Fitting a nanobody to the surface of KdsC

The surface this nanobody covers is made of short stretches of helix and the loops beside them, where leucines, alanines and a proline lie among charged side chains. It belongs to KdsC, a bacterial 3-deoxy-D-manno-octulosonate 8-phosphate phosphatase. Every structure and outcome here is a computational prediction, and none comes from an assay.

The target sequence: MYNGLTERARAIRMVITDCDGVLTDNGVYYGAEGEILKRFSIRDGMGVERLRTLAGIATGIVTGEQSPSIRRRAEKLGIEECHLGISDKAAVLQSIACRRTLPLAAIAYIGDDINDLGAMSLAGLCACPTDALPEVKNRADFICTQAGGHGAFREFAELILAAHIKS

The starting nanobody: QVQLVESGGGLVQAGGSLRLSCAASGSIKNANQAGWYRQAPGKQRELVAAIDIPGKIYYADSVKGRFTISRDNAKNTVYLQMNSLKPGDTAVYYCNLFFATKGGYAQYWGQGTQVTVSS

Predicted structure:
């Protein structure tokens, strides 16, 4: 692990994630009445739980999407910070940090697309899935080996946990 | 326990400069982030500038190019050089240190120093 990466990971007290392209594979299922389903990875869900239970690290979701399935998934995982319909992810990340009295150095962010770059630039540690856009990979402090919706979030969660529990 | 004391604030005309200092009562070498925040009357506290380990620096868009944050580990002091000041920079400025600790974190805040920029 890159030296600065471990030190940054040790400082993290909250992980904020985009939804589509990170927690999902960017796929949506449409029927005659519109979007029906999104698919989420169980491995990522365990990442949320392990961050919370092993290190006291909360997870939040910030997304431009308003899909009800995202809110239901957040509820299932005990995610209190679930911000849907967001156009300015960087502003919301700052708002979350302010309300929780956390510096930006304590916030990690994982995103996959151009609209994540602002939030990634603010976060103390930023990551992306292996299938993120090239511009996003160029900004990321850590590029996951796993794809969005296929364990990328879990991989990032385990990187952070390793710095906190050294297991 | 670290105590922070800000100094260097005051009244200055638009276009002028001030240098804020934040003296820490203990070592700042291992602070994961040192930062300057400000709060104008009736507004929320906002981050102005921060420097972390290993050295990533943040500036709010409204101050980029005009303000410079630095730290002197030997003197346990954090600085904010403020040039080309505008009336909109008027606020109480607060110093903050953040330390990651085993199993948690510690944060320390100064009492604040008033900066007033007259037109």
């Amino acid at each position: 692990m890159y030296n600065g990466l471990t030190e940054r990971a040790r400082a993290i007290r909250m992980v904020i994630t985009d939804c589509d392209g990170v927690l999902t594979d960017n796929g949506v299922y449409y029927g005659a009445e519109g979007e029906i389903l999104k698919r989420f990875s169980i491995r990522d869900g365990m990442g949320v739980e392990r961050l919370r239970t092993l290190a006291g690290i909360a997870t939040g979701i910030v997304t431009g999407e308003q899909s009800p399935s995202i809110r239901r998934r957040a509820e299932k995982l005990g995610i209190e910070e679930c911000h849907l319909g967001i156009s300015d992810k960087a502003a919301v990340l700052q708002s979350i940090a302010c309300r929780r009295t956390l510096p930006l150095a304590a916030i990690a962010y994982i995103g996959d697309d151009i609209n994540d770059l602002g939030a990634m630039s603010l976060a103390g540690l930023c990551a992306c899935p292996t299938d993120a856009l090239p511009e996003v990979k160029n900004r990321a402090d850590f590029i996951c080996t796993q794809a969005g919706g296929h364990g990328a979030f879990r991989e990032f969660a385990e990187l952070i946990l390793a710095a906190h529990i050294k297991s | 326990q670290v105590q922070l004391v800000e100094s260097g604030g005051g009244l200055v005309q638009a276009g002028g400069s001030l240098r804020l200092s934040c003296a820490a009562s203990g070592s700042i070498k291992n602070a994961n982030q040192a930062g300057w925040y400000r709060q104008a009357p009736g507004k929320q506290r906002e981050l102005v500038a921060a420097i972390d380990i290993p050295g990533k620096i943040y500036y709010a868009d409204s101050v980029k190019g005009r303000f410079t944050i630095s730290r002197d580990n030997a003197k346990n002091t954090v600085y904010l050089q403020m040039n080309s000041l505008k009336p909109g920079d008027t606020a109480v400025y607060y110093c903050n240190l953040f330390f990651a600790t085993k199993g948690g974190y510690a944060q320390y805040w100064g009492q604040g120093t008033q900066v007033t920029v007259s037109s």

Residues are numbered sequentially along each chain, not by an antibody scheme. All mutations are in the nanobody, and each variant is built from and compared with the working design, the best one so far.

What happens when I53N in CDR2 is combined with G104V and Y105R in CDR3?

Result: The variant is predicted to bind much more weakly. In the starting design, I53 rests against the target's E7, G104 grazes its R13, and Y105 lies against R13 and L102. The variant has no reliable pose, so its contacts are unknown. An arginine beside R13 could be repelled, and valine restricts a loop that glycine leaves flexible, but no single mutation can be blamed.

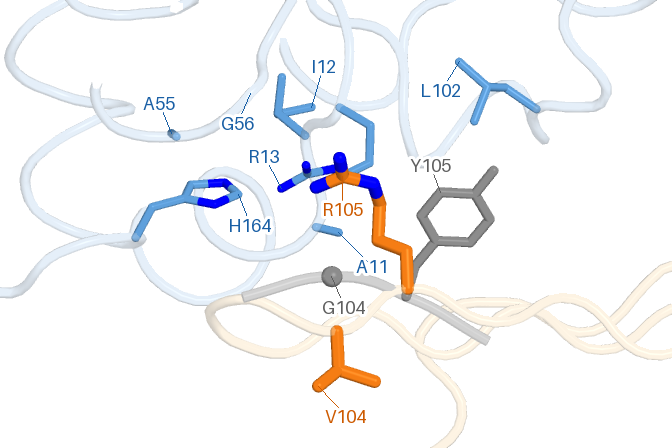
Y105R and G104V, laid onto the earlier pose near the target's A11, R13 and L102, with old side chains in gray, new ones in orange and target residues in blue. In every panel, a dashed line is a polar contact in that particular model; the text goes by what most predictions agree on, which may be fewer bonds.

What does Q107T, in CDR3, do on its own?

Result: Predicted binding is far weaker. Q107 makes a hydrogen bond to the backbone of the target's T101, and with threonine the nanobody cannot be placed with confidence. The shorter, branched side chain may fail to reach that backbone or may disturb its own loop.

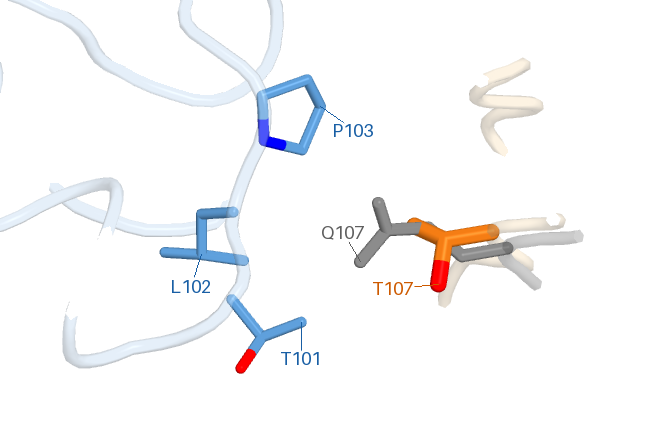
Q107T beside the target's T101, L102 and P103.

How does the design respond to N32V and Q33V in CDR1, with K56T in CDR2?

Result: It is predicted to bind much more weakly, and no dependable pose emerges. N32 sits against the target's A11, Q33 hydrogen-bonds to the backbone of A105, and K56 to that of S121 and A123. Valine's side chain cannot form hydrogen bonds and threonine lacks lysine's reach, so the loss of these backbone links is a plausible cause.

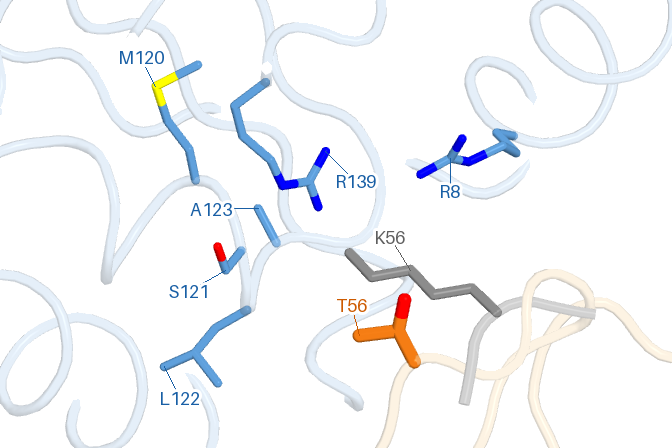
K56T near the target's S121, A123 and R139.

What is the effect of Y105K in CDR3?

Result: Much weaker binding is predicted, again without a trustworthy pose. Lysine removes the ring that lies against the target's R13 and L102 and brings a positive charge near the arginine. Together with the variant containing Y105R, this suggests that the site suits a broad, uncharged side chain.

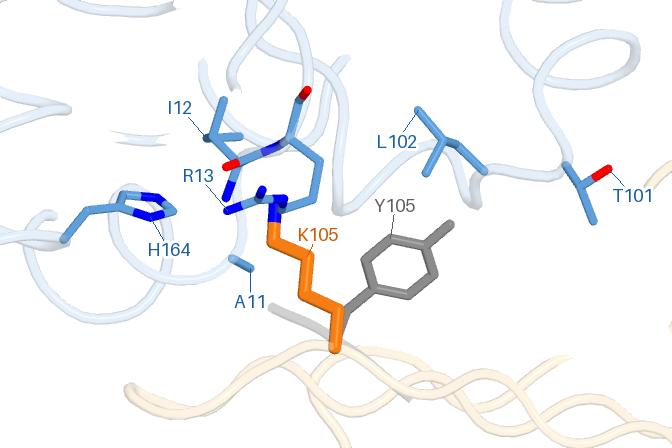
Y105K laid onto the earlier pose, near the target's R13 and L102.

What follows from Y58N in CDR2?

Result: The variant is predicted to bind about as tightly as the working design, which stays as it is. Y58 leans on the target's L104 and L122, whereas the smaller asparagine only brushes those leucines and S121. In this pose, the ring's packing seems to add little.

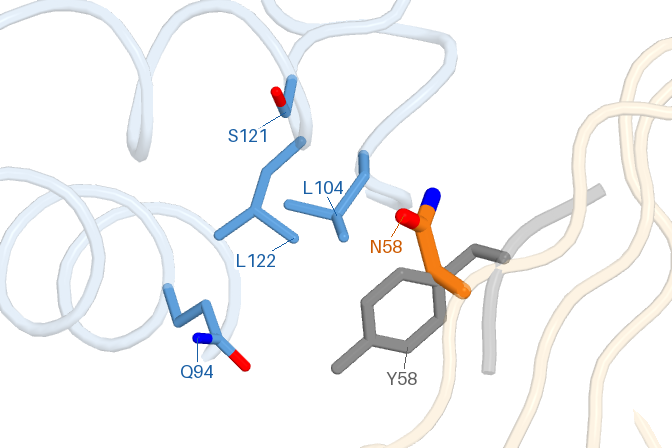
Y58N near the target's L104, S121 and L122.

How does Q33E, in CDR1, fare?

Result: It is predicted to bind far more weakly, with no convincing placement on the target. Q33 both packs against the target's A105 and hydrogen-bonds to its backbone. Glutamate has nearly the same shape but cannot donate a hydrogen bond, and its charge is costly to bury. Either difference could account for the loss.

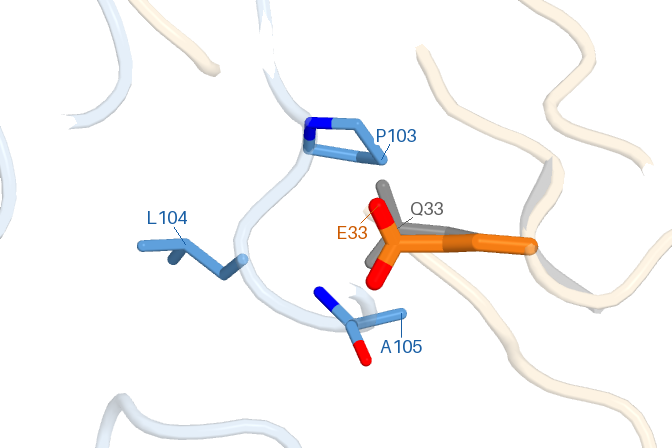
Q33E laid onto the earlier pose, beside the target's P103, L104 and A105.

What does Y58R do in CDR2?

Result: This variant is predicted to bind more tightly and becomes the working design. In place of the ring's contact with the target's L104 and L122, arginine lies along L122 and A123 and hydrogen-bonds to the L122 backbone. The pose also shifts. The nanobody's Y37 bonds to the target's L104 backbone, its L47 backbone bonds to Q94, and its P54 meets G4, while K56 lets go of S121 and A123. The gain may come from this rearrangement as much as from the arginine's own bond.

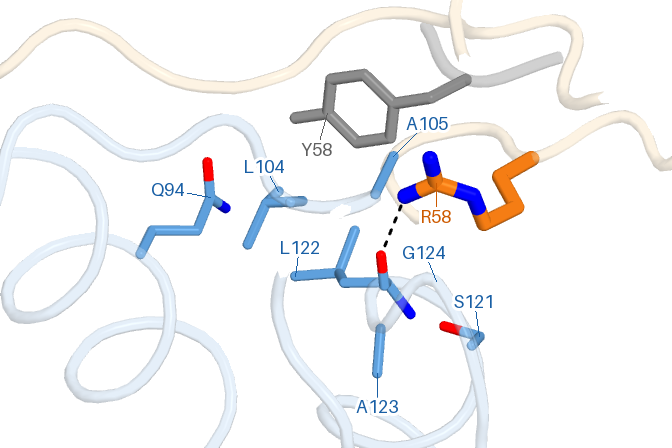
Y58R among the target's L104, L122 and A123.

With R58 in place, what comes of K56Y in CDR2?

Result: Predicted binding weakens sharply, and the pose becomes uncertain. In the working design, K56 forms a salt bridge with the target's D141, although it is also close to the positive R8. Tyrosine removes both the attraction and the repulsion, so the salt bridge probably matters more, or else the ring does not fit.

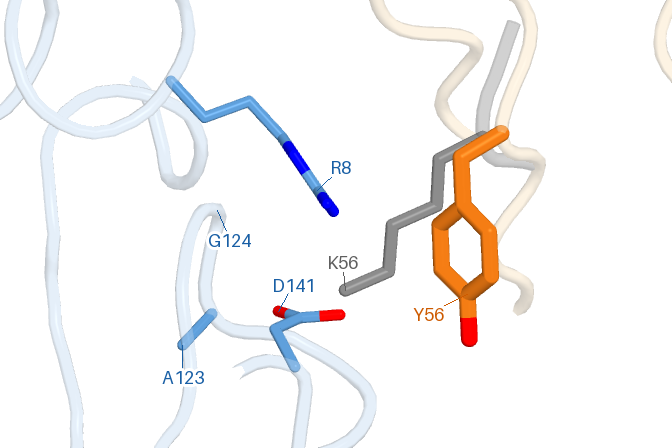
K56Y laid onto the earlier pose, near the target's R8 and D141.

What about F98D in CDR3?

Result: The variant is predicted to bind much more weakly and finds no settled pose. F98 covers the target's P103, A105 and A106. These nonpolar side chains offer no partner for a charge, so aspartate likely loses the packing and pays for being shielded from water.

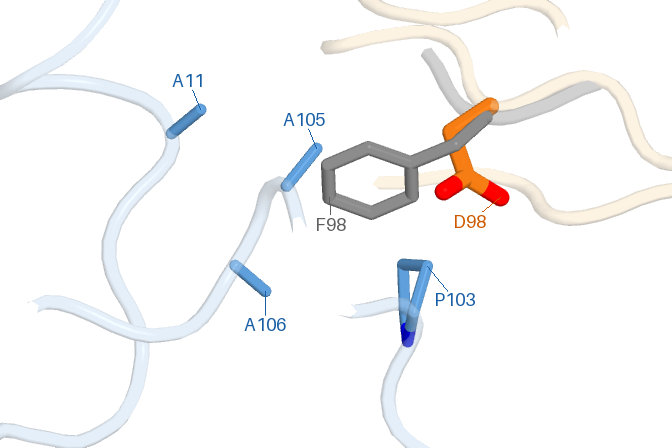
F98D laid onto the earlier pose, by the target's P103, A105 and A106.

What changes with N32I in CDR1?

Result: Far tighter binding is predicted, and I32 joins R58 in the working design. Where asparagine touches the target's A11, isoleucine packs against P103, a good nonpolar match, and the pose shifts again. The nanobody's Q33 trades its packing on A105 for P103 and gains a hydrogen bond to the L104 backbone, while its D52 settles against A105. The bonds from Y37 and L47 are lost. Isoleucine may help chiefly by reseating CDR1 on the target.

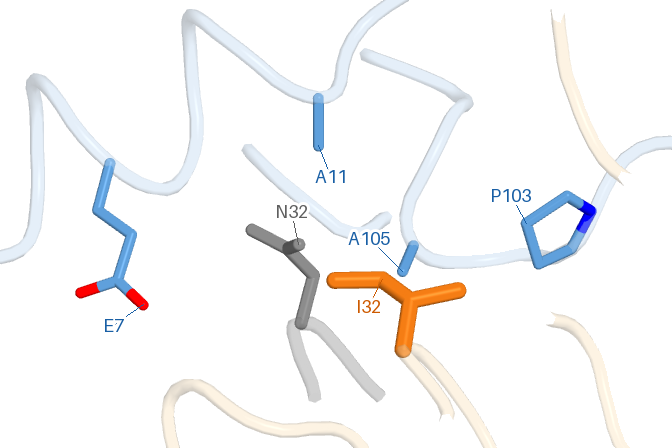
N32I near the target's A11, P103 and A105.

What is the outcome of D52L and R58T in CDR2, with Q107Y in CDR3?

Result: The combination is predicted to bind far more weakly. L52 extends the aspartate's contact with the target's A105 to L104, and Y107 packs on T101 as the glutamine does. T58 bonds to the S121 backbone but gives up the arginine's bonds to L122 and A123 and its packing on the leucines. The nanobody's F98 also leaves T101. New nonpolar contacts appear not to make up for these losses, though the three mutations cannot be separated.

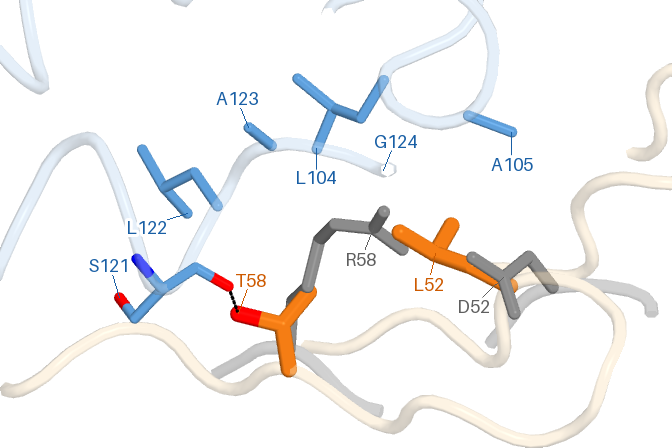
R58T and D52L near the target's L104, A105, S121 and L122.

And what of I32R in CDR1, with D52L and P54L in CDR2?

Result: Predicted binding falls steeply. R32 loses the isoleucine's hold on the target's P103 and only skims A105. L52 again meets L104 and A105, and L54 touches G4 and R8 where proline touches E7 and R8. The nanobody's Q33 loses its bond to A105, and its K56 loses bonds to M120 and A123 and sits near the like charge of R8. Those lost backbone bonds are a likely cause, whichever mutation is responsible.

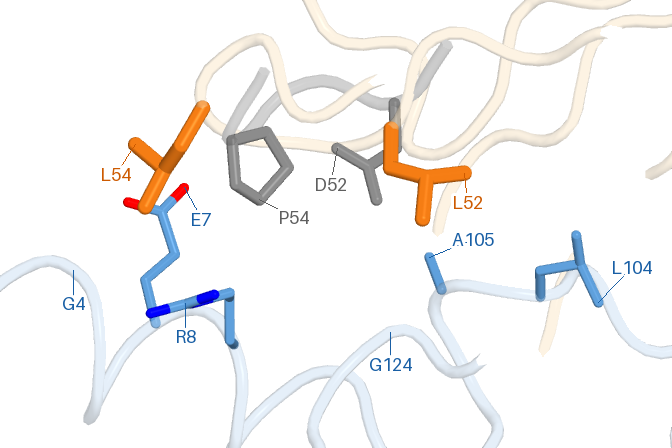
D52L and P54L near the target's G4, R8, L104 and A105.

What does Q107A do in CDR3?

Result: The variant is predicted to bind more weakly. By now Q107 simply packs against the target's T101, which alanine hardly reaches. That lost contact may explain the decline.

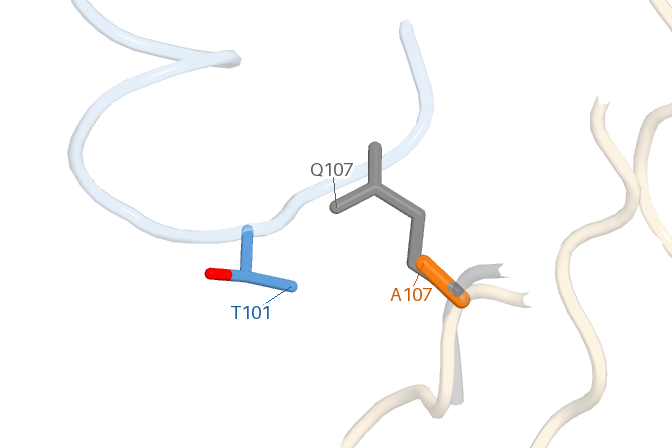
Q107A beside the target's T101.

What happens if Q107A comes with A34V in CDR1 and R58Y in CDR2?

Result: Together they are predicted to bind more tightly, and all three enter the working design. Y58 gives up the arginine's backbone bonds to the target's L122 and A123 but packs across L104, L122 and G124. The framework residue L47 bonds through its backbone to the target's Q94 and packs on L104. A107 still scarcely meets T101, and position 34 has no steady contact as either alanine or valine. Since Q107A alone is unfavorable, the gain presumably comes from the tyrosine, from an internal effect of V34, or from the combination.

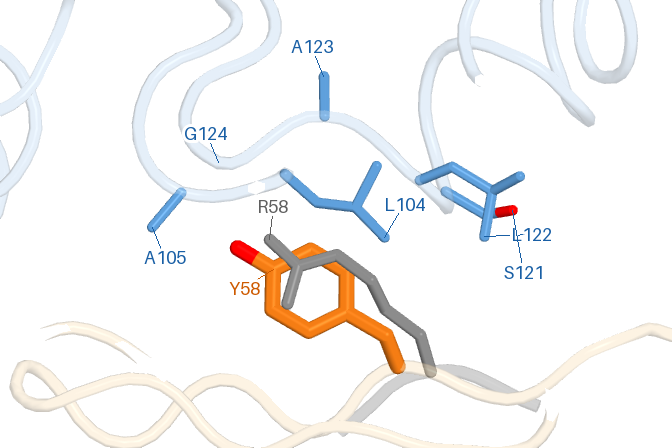
R58Y near the target's L104, L122 and G124.

How do P54D and Y58R in CDR2 fare with Y105P in CDR3?

Result: Much weaker binding is predicted. D54 exchanges the proline's packing on the target's E7 and R8 for contact with G4 and a salt bridge to R8. R58 bonds to the L122 backbone but leaves L104 and G124. P105 keeps only R13, losing the tyrosine's bond to the A11 backbone and its packing on L102, P103 and A106. The nanobody's Q33 loses its bond to L104, and its K56 leaves S121 for a salt bridge with D141, near the positive R8. The new salt bridges seem not to offset these losses, and removing Y105 is a plausible but unisolated cause.

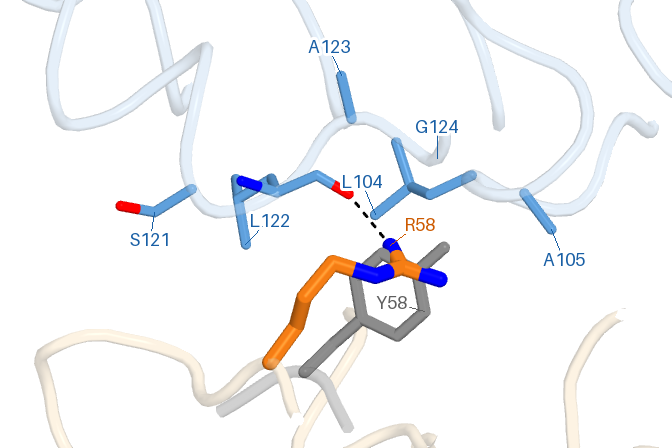
Y58R near the target's L104, L122 and A123.

The best design overall carries N32I, A34V and Q107A, with tyrosine restored at position 58. It has a confidently modelled interface and is predicted to bind far more tightly than the starting nanobody.

Its sequence: QVQLVESGGGLVQAGGSLRLSCAASGSIKNAIQVGWYRQAPGKQRELVAAIDIPGKIYYADSVKGRFTISRDNAKNTVYLQMNSLKPGDTAVYYCNLFFATKGGYAAYWGQGTQVTVSS

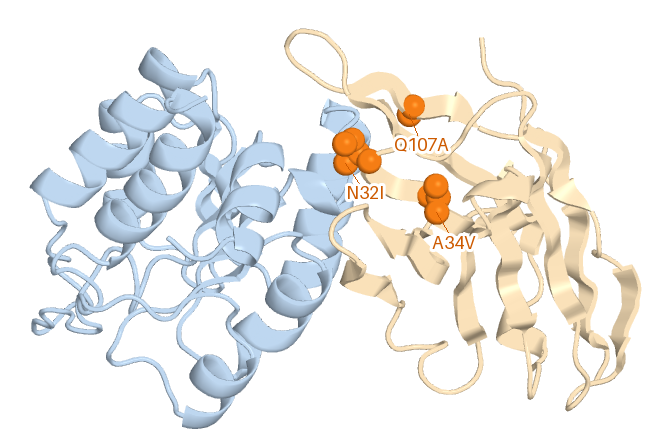
The whole final complex, with the target in pale blue, the nanobody in pale orange and side chains that differ from the start as orange spheres.

The predictions favor a binder that covers the target's T101 to A106 stretch with nonpolar side chains and hydrogen-bonds to its exposed backbone. That means an aromatic F98 over P103, a Y105 spanning R13, L102 and A106, and a neutral Q33 bonding to L104 and A105. Isoleucine at 32 brings the largest predicted gain from a single mutation, perhaps by setting the pose. In CDR2, the long, positive K56 reaches the backbone of the target's M120, S121 and A123, while D52 pairs with R8 and P54 rests on E7 and R8.

Position 58 depends on context: arginine is favored in the starting design, but tyrosine appears in the best one, alongside L47 on the target's L104. Alanine at 107 is supported only together with V34 and Y58. The predictions argue against a negative charge at 33 or 98, a positive charge at 105, tyrosine at 56 and threonine at 107. They also discourage adding nonpolar contacts or salt bridges at the expense of several bonds to the target's backbone.